# Editing a minibinder against phosphodiesterase subunit delta

The target is retinal rod rhodopsin-sensitive cGMP 3',5'-cyclic phosphodiesterase subunit delta.

Target sequence: MSSVEDRAKEILKGFKLNWMNLRDAETGKVLWQGTEDLSVPGVEHEARVPKKILKCKAVSRELNFSSTEQMEKFRLEQKVFFKGQCLEEWFFEFGFVIPNSTNTWQSLIEAAPESQMMPANVLTGNVIIETKFFDDNLLVSTSRVRLFYV

Starting binder: RKKKKEKVVIQRITLNGDDSITIYIEKEEDGNYTFSFYKDGELLPRQRFSPSNLSKALEALEKYAKKKGYTIEKEDNGIVLELR

Backbone model:
Amino acid sequence: MSSVEDRAKEILKGFKLNWMNLRDAETGKVLWQGTEDLSVPGVEHEARVPKKILKCKAVSRELNFSSTEQMEKFRLEQKVFFKGQCLEEWFFEFGFVIPNSTNTWQSLIEAAPESQMMPANVLTGNVIIETKFFDDNLLVSTSRVRLFYV
Amino acid sequence: RKKKKEKVVIQRITLNGDDSITIYIEKEEDGNYTFSFYKDGELLPRQRFSPSNLSKALEALEKYAKKKGYTIEKEDNGIVLELR
């Protein structure tokens, strides 16, 4: 148990989210860019995204990260909460991570129809993205980002 | 579409097990190395690292492969591939 907790701490210590882009998957246009490490646990991060992202059927996410530690199966479980109610859950798998690597991970995010029906003025400030970072079955961290649609 | 660009593949490693994974180890123009993974013909995310980490990256890959039960086939350098 303590050696498992130590492994999670070592992975987290060596992990850095360097930058992230969100693009309209149909046009390729960049909608949002950030260099803040939104994966850091223990704080509620904030992100201000353009309202027009809500009109995209799909968003392409480019996530650049570095890891000093090897991971057997790096993956994310993400939940989208609106005022505490989970609207969506997403699963993304990167796989094997070589120690001391820097990687760009492209994922496609398709929003559920219910999420596409809410206007920005209702959603803004009330949406939390909860991200659980795993190496296989080992929970490494949980982070939270509050979204503002501007 | 961009112009075709040559990459220098310094090593090809094939992992054989229940599935097959081919890894191309490429030296980039900026001096860094990239592992390009293909599983059953599909490209997986590439991983990039500095020259000083090449031997550790190779060691990690081999240990991972053996742990997962793959047999490892290595092919020497000098292969040039065109990017599409």

Every structure and every effect of an edit described here is predicted by computer, not measured.

## 1. Positions 47 and 67

Q: With Gln47 to Leu and Lys67 to Arg, would the starting binder be predicted to hold on more firmly?

A: No, less firmly. These edits fall in the binder's fourth strand and its helix. Neither version docks convincingly, so contacts cannot explain the drop, and the starting binder remains the parent sequence.

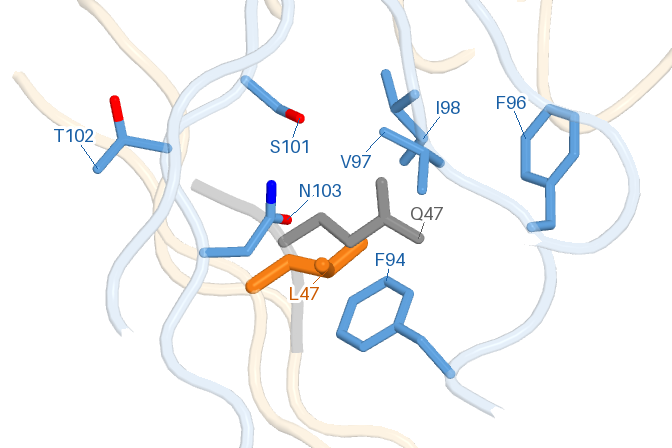
Gln47 to Leu near target Phe94, Phe96 and Ile98, with the old side chain gray, the new one orange and target residues blue. In every panel, a dashed line is a polar contact in that particular model; the text counts only contacts that most of the models share.

## 2. Positions 14, 60 and 64

Q: Could Thr14 to Ile, Ala60 to Pro and Tyr64 to Trp tighten the modelled hold?

A: Yes, and this mutant becomes the parent sequence. A defined interface appears. On the binder's helix, Pro60 rests against target Pro99, while Trp64 lies on target Phe96 and hydrogen-bonds to target Glu72. Ile14, in the first strand, makes no lasting contact. Tryptophan suits a spot with both aromatic and polar partners, but no single edit can take the credit.

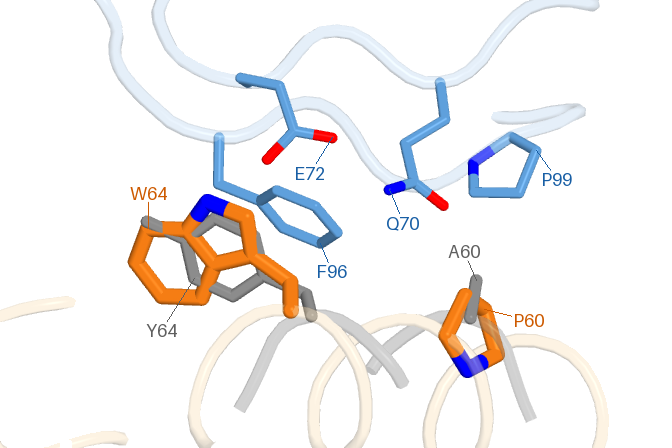
Tyr64 to Trp and Ala60 to Pro, with target Gln70, Glu72, Phe96 and Pro99.

## 3. Position 61

Q: Would a Leu61 to Trp mutant be expected to outbind the parent sequence?

A: No, it falls far short. The binder's Leu61 reaches from the helix to target Phe96, and with tryptophan there the binding mode becomes uncertain. The bulky rings probably overfill the space.

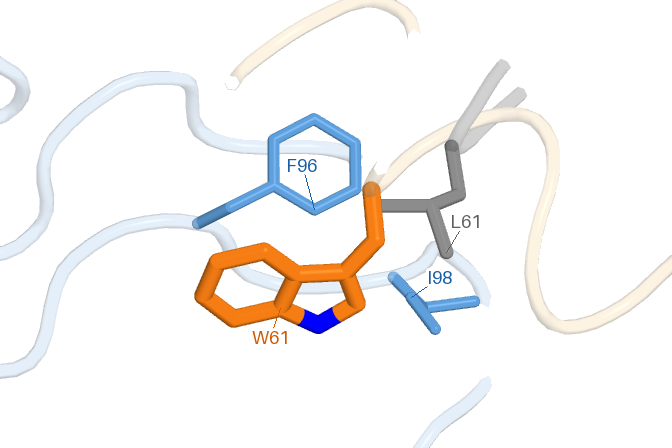
Leu61 to Trp beside target Phe96 and Ile98.

## 4. Positions 35, 48 and 64

Q: True or false: Phe35 to Tyr, Arg48 to Leu and Trp64 to Phe boost predicted affinity.

A: False; it drops sharply, and docking becomes unreliable. In the parent sequence, Phe35 on the third strand touches target Ile98, and Arg48 on the fourth pairs backbones with target Thr102. Tyrosine adds a hydroxyl to a greasy contact, and phenylalanine cannot supply Trp64's hydrogen bond to target Glu72. Any of the edits could be responsible.

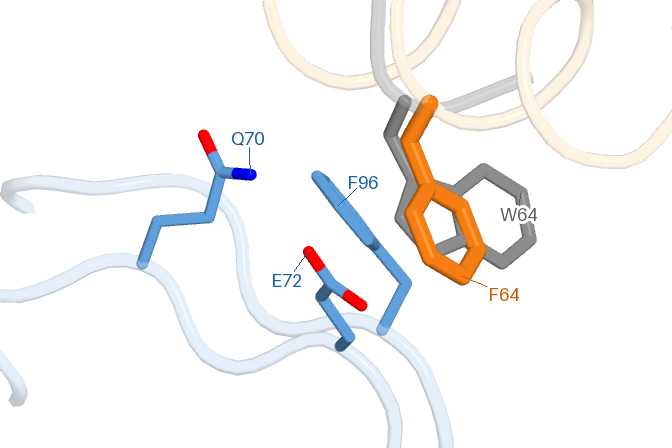
Trp64 to Phe, with target Gln70, Glu72 and Phe96.

## 5. Positions 35, 47 and 61

Q: After Phe35 to Asn, Gln47 to Arg and Leu61 to Ile, does computed binding stay the same?

A: No, it decreases greatly, leaving no trustworthy placement. The binder's Gln47 had nestled among target Phe94, Ile98 and Asn103, hydrogen-bonding to the target backbone at Phe96 and Ile98. Arginine may fit that niche poorly, though the other edits also alter hydrophobic contacts with target Ile98 and Phe96.

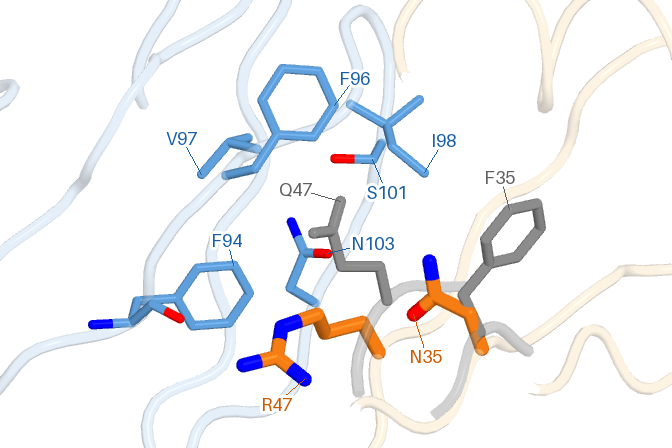
Gln47 to Arg and Phe35 to Asn, laid onto the earlier design's pose, near target Phe94, Phe96 and Ile98.

## 6. Position 35

Q: Had the binder carried Phe35 to Val, would its predicted grip be firmer?

A: Yes, and the edit is kept. Valine still touches target Ile98. The binder's Arg48 gains a backbone hydrogen bond to target Asn103, and its Lys67 forms a salt bridge with target Glu72. Meanwhile, binder Ala57 leaves target Ile98, and Trp64 loses its bond to Glu72. A smaller hydrophobic side chain may let the binder settle more comfortably.

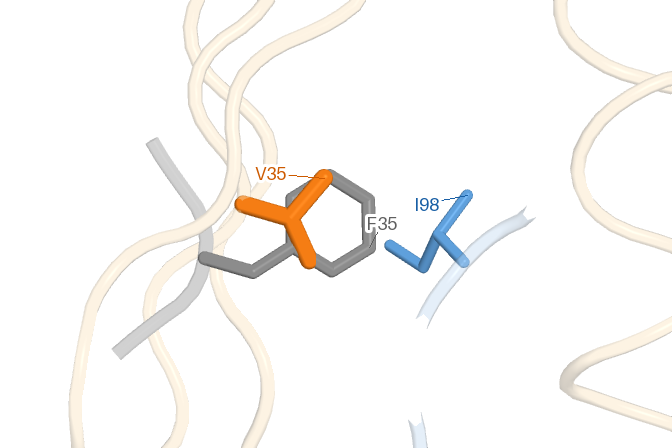
Phe35 to Val beside target Ile98.

## 7. Position 60

Q: Could Pro60 to Ala give a tighter hold in the prediction?

A: No, a looser one, so proline stays. Alanine still meets target Pro99, and the binder's Asn53 and Lys56 now engage that residue too. However, binder Arg48 loses its bond to target Asn103. Alanine normally suits a helix better than proline, but that is not enough here.

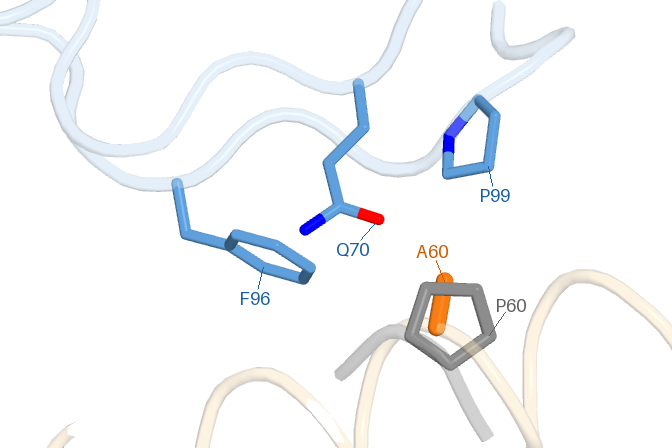
Pro60 to Ala, with target Gln70, Phe96 and Pro99.

## 8. Positions 60 and 68

Q: Would a mutant combining Pro60 to Ala with Lys68 to Gln be expected to beat the parent sequence?

A: Most likely, yes, and both edits carry forward. Ala60 stays against target Pro99, while Gln68, further along the helix, grazes target Glu72, which Lys68 did not steadily reach. The binder's Asn53 now hydrogen-bonds to target Asn100 and the Pro99 backbone, although binder Lys67 loses its salt bridge. Since Ala60 alone was a setback, Gln68 makes the difference in this pairing, perhaps by shifting how the helix sits.

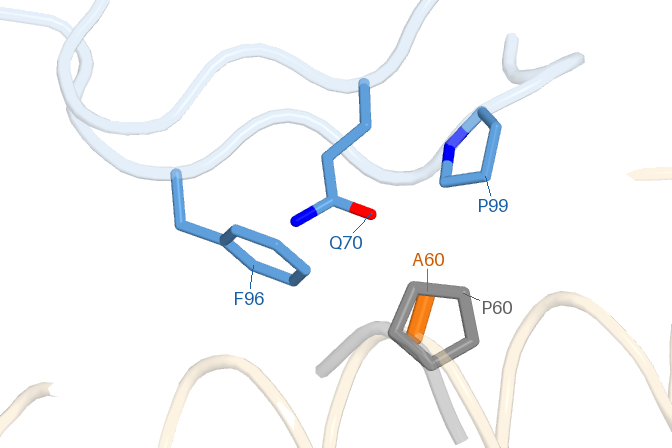
Pro60 to Ala near target Gln70, Phe96 and Pro99.

## 9. Position 68

Q: True or false: Gln68 to Arg raises modelled affinity.

A: False; it goes down. A positive charge near target Glu72 sounds attractive, but arginine only brushes it, as glutamine did. The contacts don't explain the loss, though neutral glutamine has now outdone both lysine and arginine.

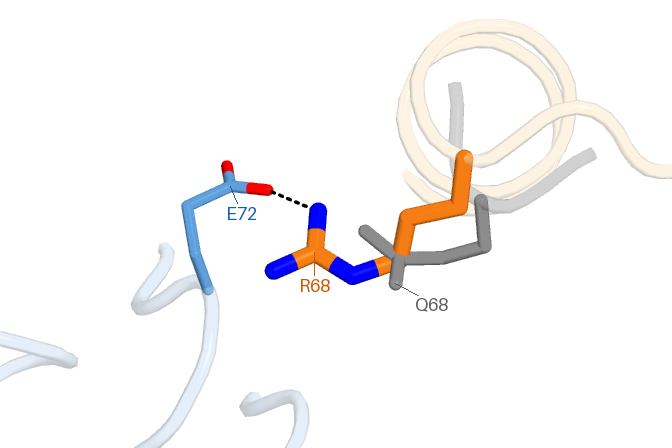
Gln68 to Arg beside target Glu72.

## 10. Positions 47 and 53

Q: If Gln47 to Trp and Asn53 to Gln were the only differences, would predicted binding be unchanged?

A: No, it would fall steeply, with no clear docking position. Tryptophan is much bulkier than the glutamine that bonded to the target backbone, and Gln53 extends an amide that already reached target Pro99 and Asn100. Either could spoil a close polar fit.

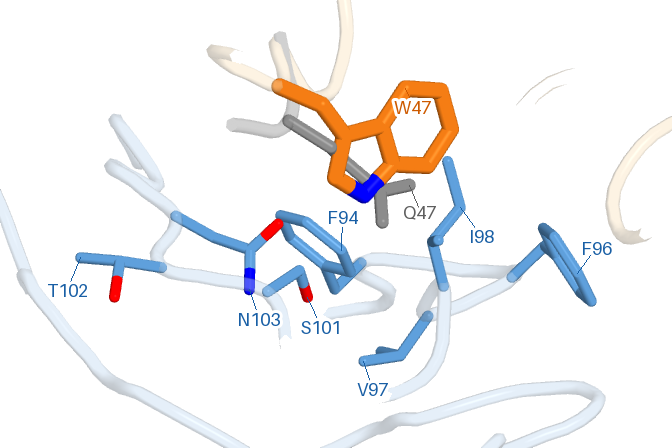
Gln47 to Trp among target Phe94, Phe96, Ile98 and Asn103.

## 11. Positions 56 and 60

Q: Given Lys56 to Glu and Ala60 to Leu, would the binder be expected to hold on more firmly?

A: No, far less firmly, and its placement becomes doubtful. Both original helix residues lean on target Pro99. Leucine may crowd that contact, or the shorter, oppositely charged glutamate may be a poor substitute for lysine.

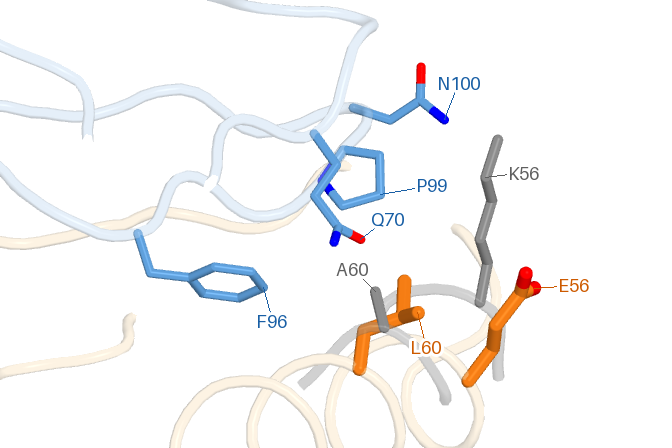
Ala60 to Leu and Lys56 to Glu, with target Gln70, Phe96, Pro99 and Asn100.

## 12. Positions 49 and 60

Q: Could Phe49 to Ile and Ala60 to His tighten the computed hold?

A: No, it becomes much looser. Ile49, in the fourth strand, keeps phenylalanine's contact with target Ile98 and adds target Ser101. His60 stays on target Pro99 and hydrogen-bonds to target Gln70. But the binder's Asn53 loses its hold on target Pro99 and Asn100, which may outweigh those additions.

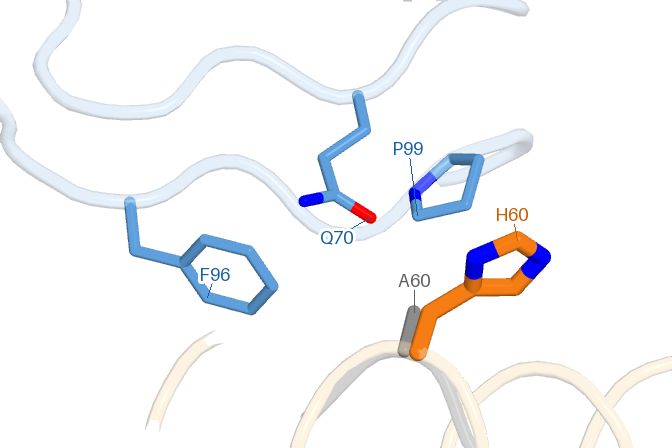
Ala60 to His, with target Gln70, Phe96 and Pro99.

## 13. Positions 7 and 46

Q: Would a mutant with Lys7 to Ala and Arg46 to Thr be predicted to outbind the parent sequence?

A: Yes, and it becomes the new parent sequence. Both positions lie in binder loops. Residue 7 has no regular target partner in either form, and Thr46 skims target Asn103 and Thr104 just as arginine did. Both edits remove a long, positive side chain, but the contacts offer no reason for the gain.

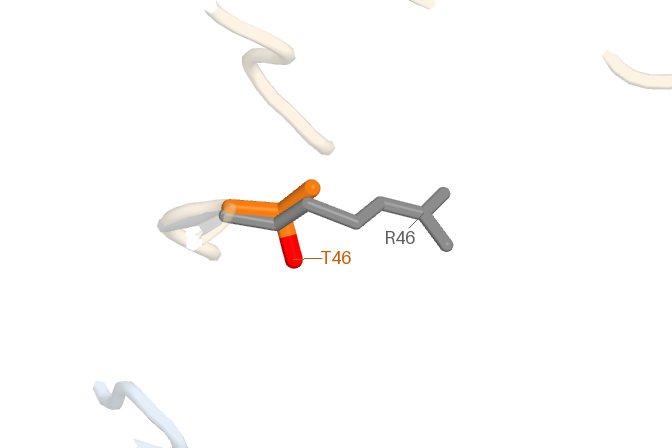
Arg46 to Thr, with no target residue close enough to draw.

## 14. Positions 39 and 81

Q: True or false: Lys39 to Glu and Leu81 to Val improve predicted affinity.

A: False; it declines. Neither position, in the binder's third strand and a loop respectively, consistently touches the target before or after. Any effect is presumably indirect, through charge or the binder's own fold.

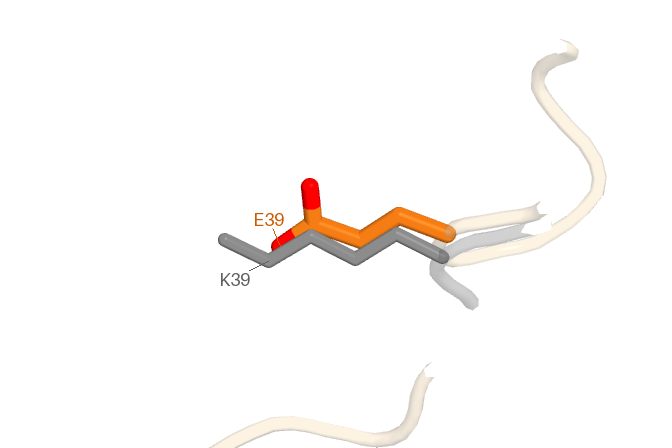
Lys39 to Glu, with no target residue near enough to show.

## 15. Positions 45 and 48

Q: With Pro45 to Asn and Arg48 to Thr, does modelled binding remain the same?

A: Yes, about the same, so the parent sequence stays. Asn45, in a loop, touches target Phe94 as proline did. Thr48 keeps the backbone pairing with target Thr102, which needs no particular side chain. The bond from residue 48 to target Asn103 disappears, and binder Asn53 sits less snugly on target Asn100, at little apparent net cost.

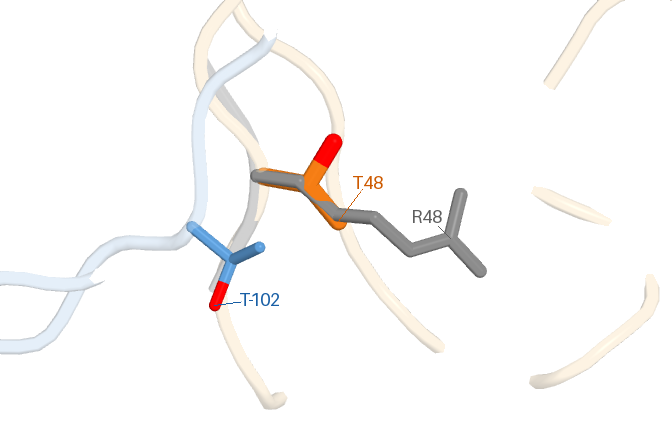
Arg48 to Thr beside target Thr102.

## 16. Positions 49 and 53

Q: Had the binder carried Phe49 to Val and Asn53 to Glu, would its predicted grip be firmer?

A: No, far weaker. Val49 touches target Ser101 instead of Ile98, which binder Phe37 now contacts. Glu53 keeps its bond to target Asn100 but loses the one to the Pro99 backbone, and binder Lys56 also leaves Pro99. Either edit may contribute.

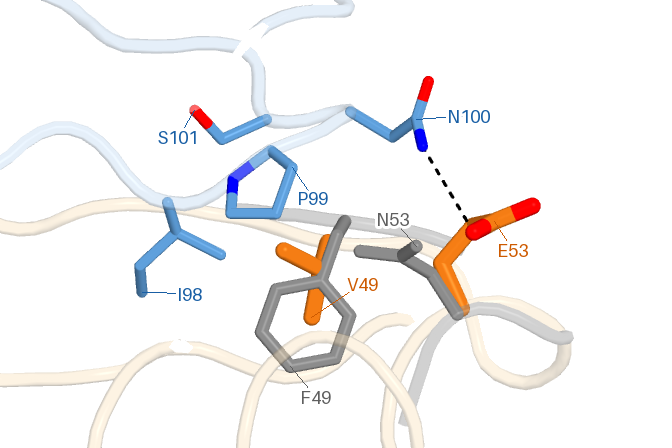
Phe49 to Val and Asn53 to Glu, with target Ile98, Pro99, Asn100 and Ser101.

## 17. Positions 35 and 45

Q: Could Val35 to Phe and Pro45 to Asn give a tighter modelled hold?

A: No, a looser one. The new residues still touch target Ile98 and Phe94, respectively. Elsewhere, binder Arg48 and Asn53 lose hydrogen bonds to target Asn103 and Asn100, and Lys56 slips off target Pro99. Phenylalanine is the likelier cause, given mutant 6, but it is not isolated here.

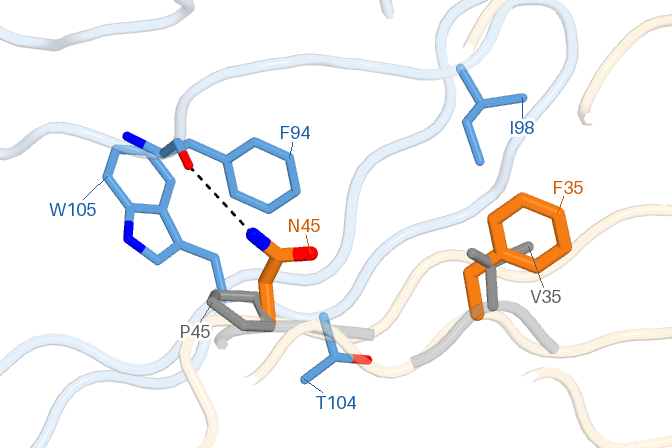
Pro45 to Asn and Val35 to Phe, with target Phe94, Ile98, Thr104 and Trp105.

## 18. Position 53

Q: Would Asn53 to Glu alone be expected to beat the parent sequence?

A: No, it falls far short and no longer docks reliably. Asparagine's amide can donate a hydrogen bond to the target's Pro99 backbone, whereas charged glutamate cannot. That probably matters, since the same bond was missing in mutant 16.

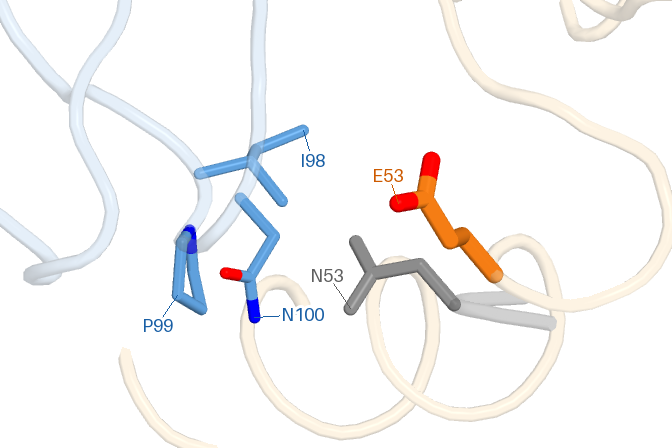
Asn53 to Glu, with target Ile98, Pro99 and Asn100.

## What the target wants

The best design is mutant 13, with a confidently modelled interface and far better predicted binding than the start. It carries Lys7 to Ala, Thr14 to Ile, Phe35 to Val, Arg46 to Thr, Tyr64 to Trp and Lys68 to Gln.

Final binder: RKKKKEAVVIQRIILNGDDSITIYIEKEEDGNYTVSFYKDGELLPTQRFSPSNLSKALEALEKWAKKQGYTIEKEDNGIVLELR

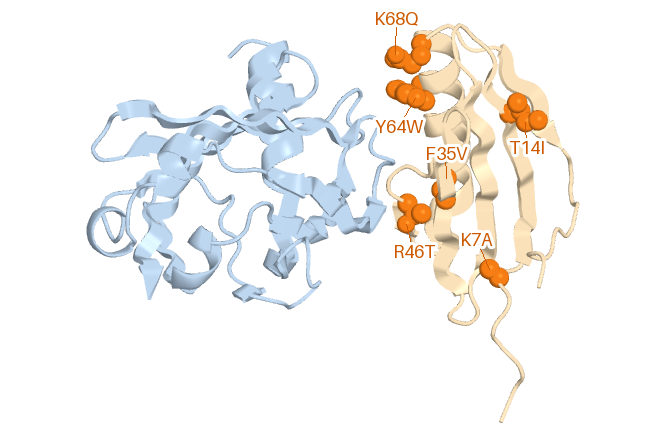
The final complex, with the target pale blue, the binder pale orange and side chains that differ from the start as orange spheres.

The predictions favor a binder that covers the target's Phe94 to Asn103 stretch with hydrophobic side chains and hydrogen bonds. On the binder's strands, compact Val35 and aromatic Phe49 meet target Ile98, Gln47 bonds to the target backbone, and residue 48 pairs backbones with target Thr102. Positions 45 and 48 appear to tolerate some change.

On the binder's helix, the predictions favor Asn53's short amide at target Pro99 and Asn100, Lys56 and a small residue 60 against Pro99, and Leu61 and Trp64 over target Phe96. Neutral Gln68 is preferred near target Glu72.

The clearest things to avoid are tryptophan at 61, glutamate at 53, phenylalanine at 35 and a positive charge at 68. Replacing Gln47 or Phe49, or putting leucine or histidine at 60, also fared poorly, though only ever alongside other edits.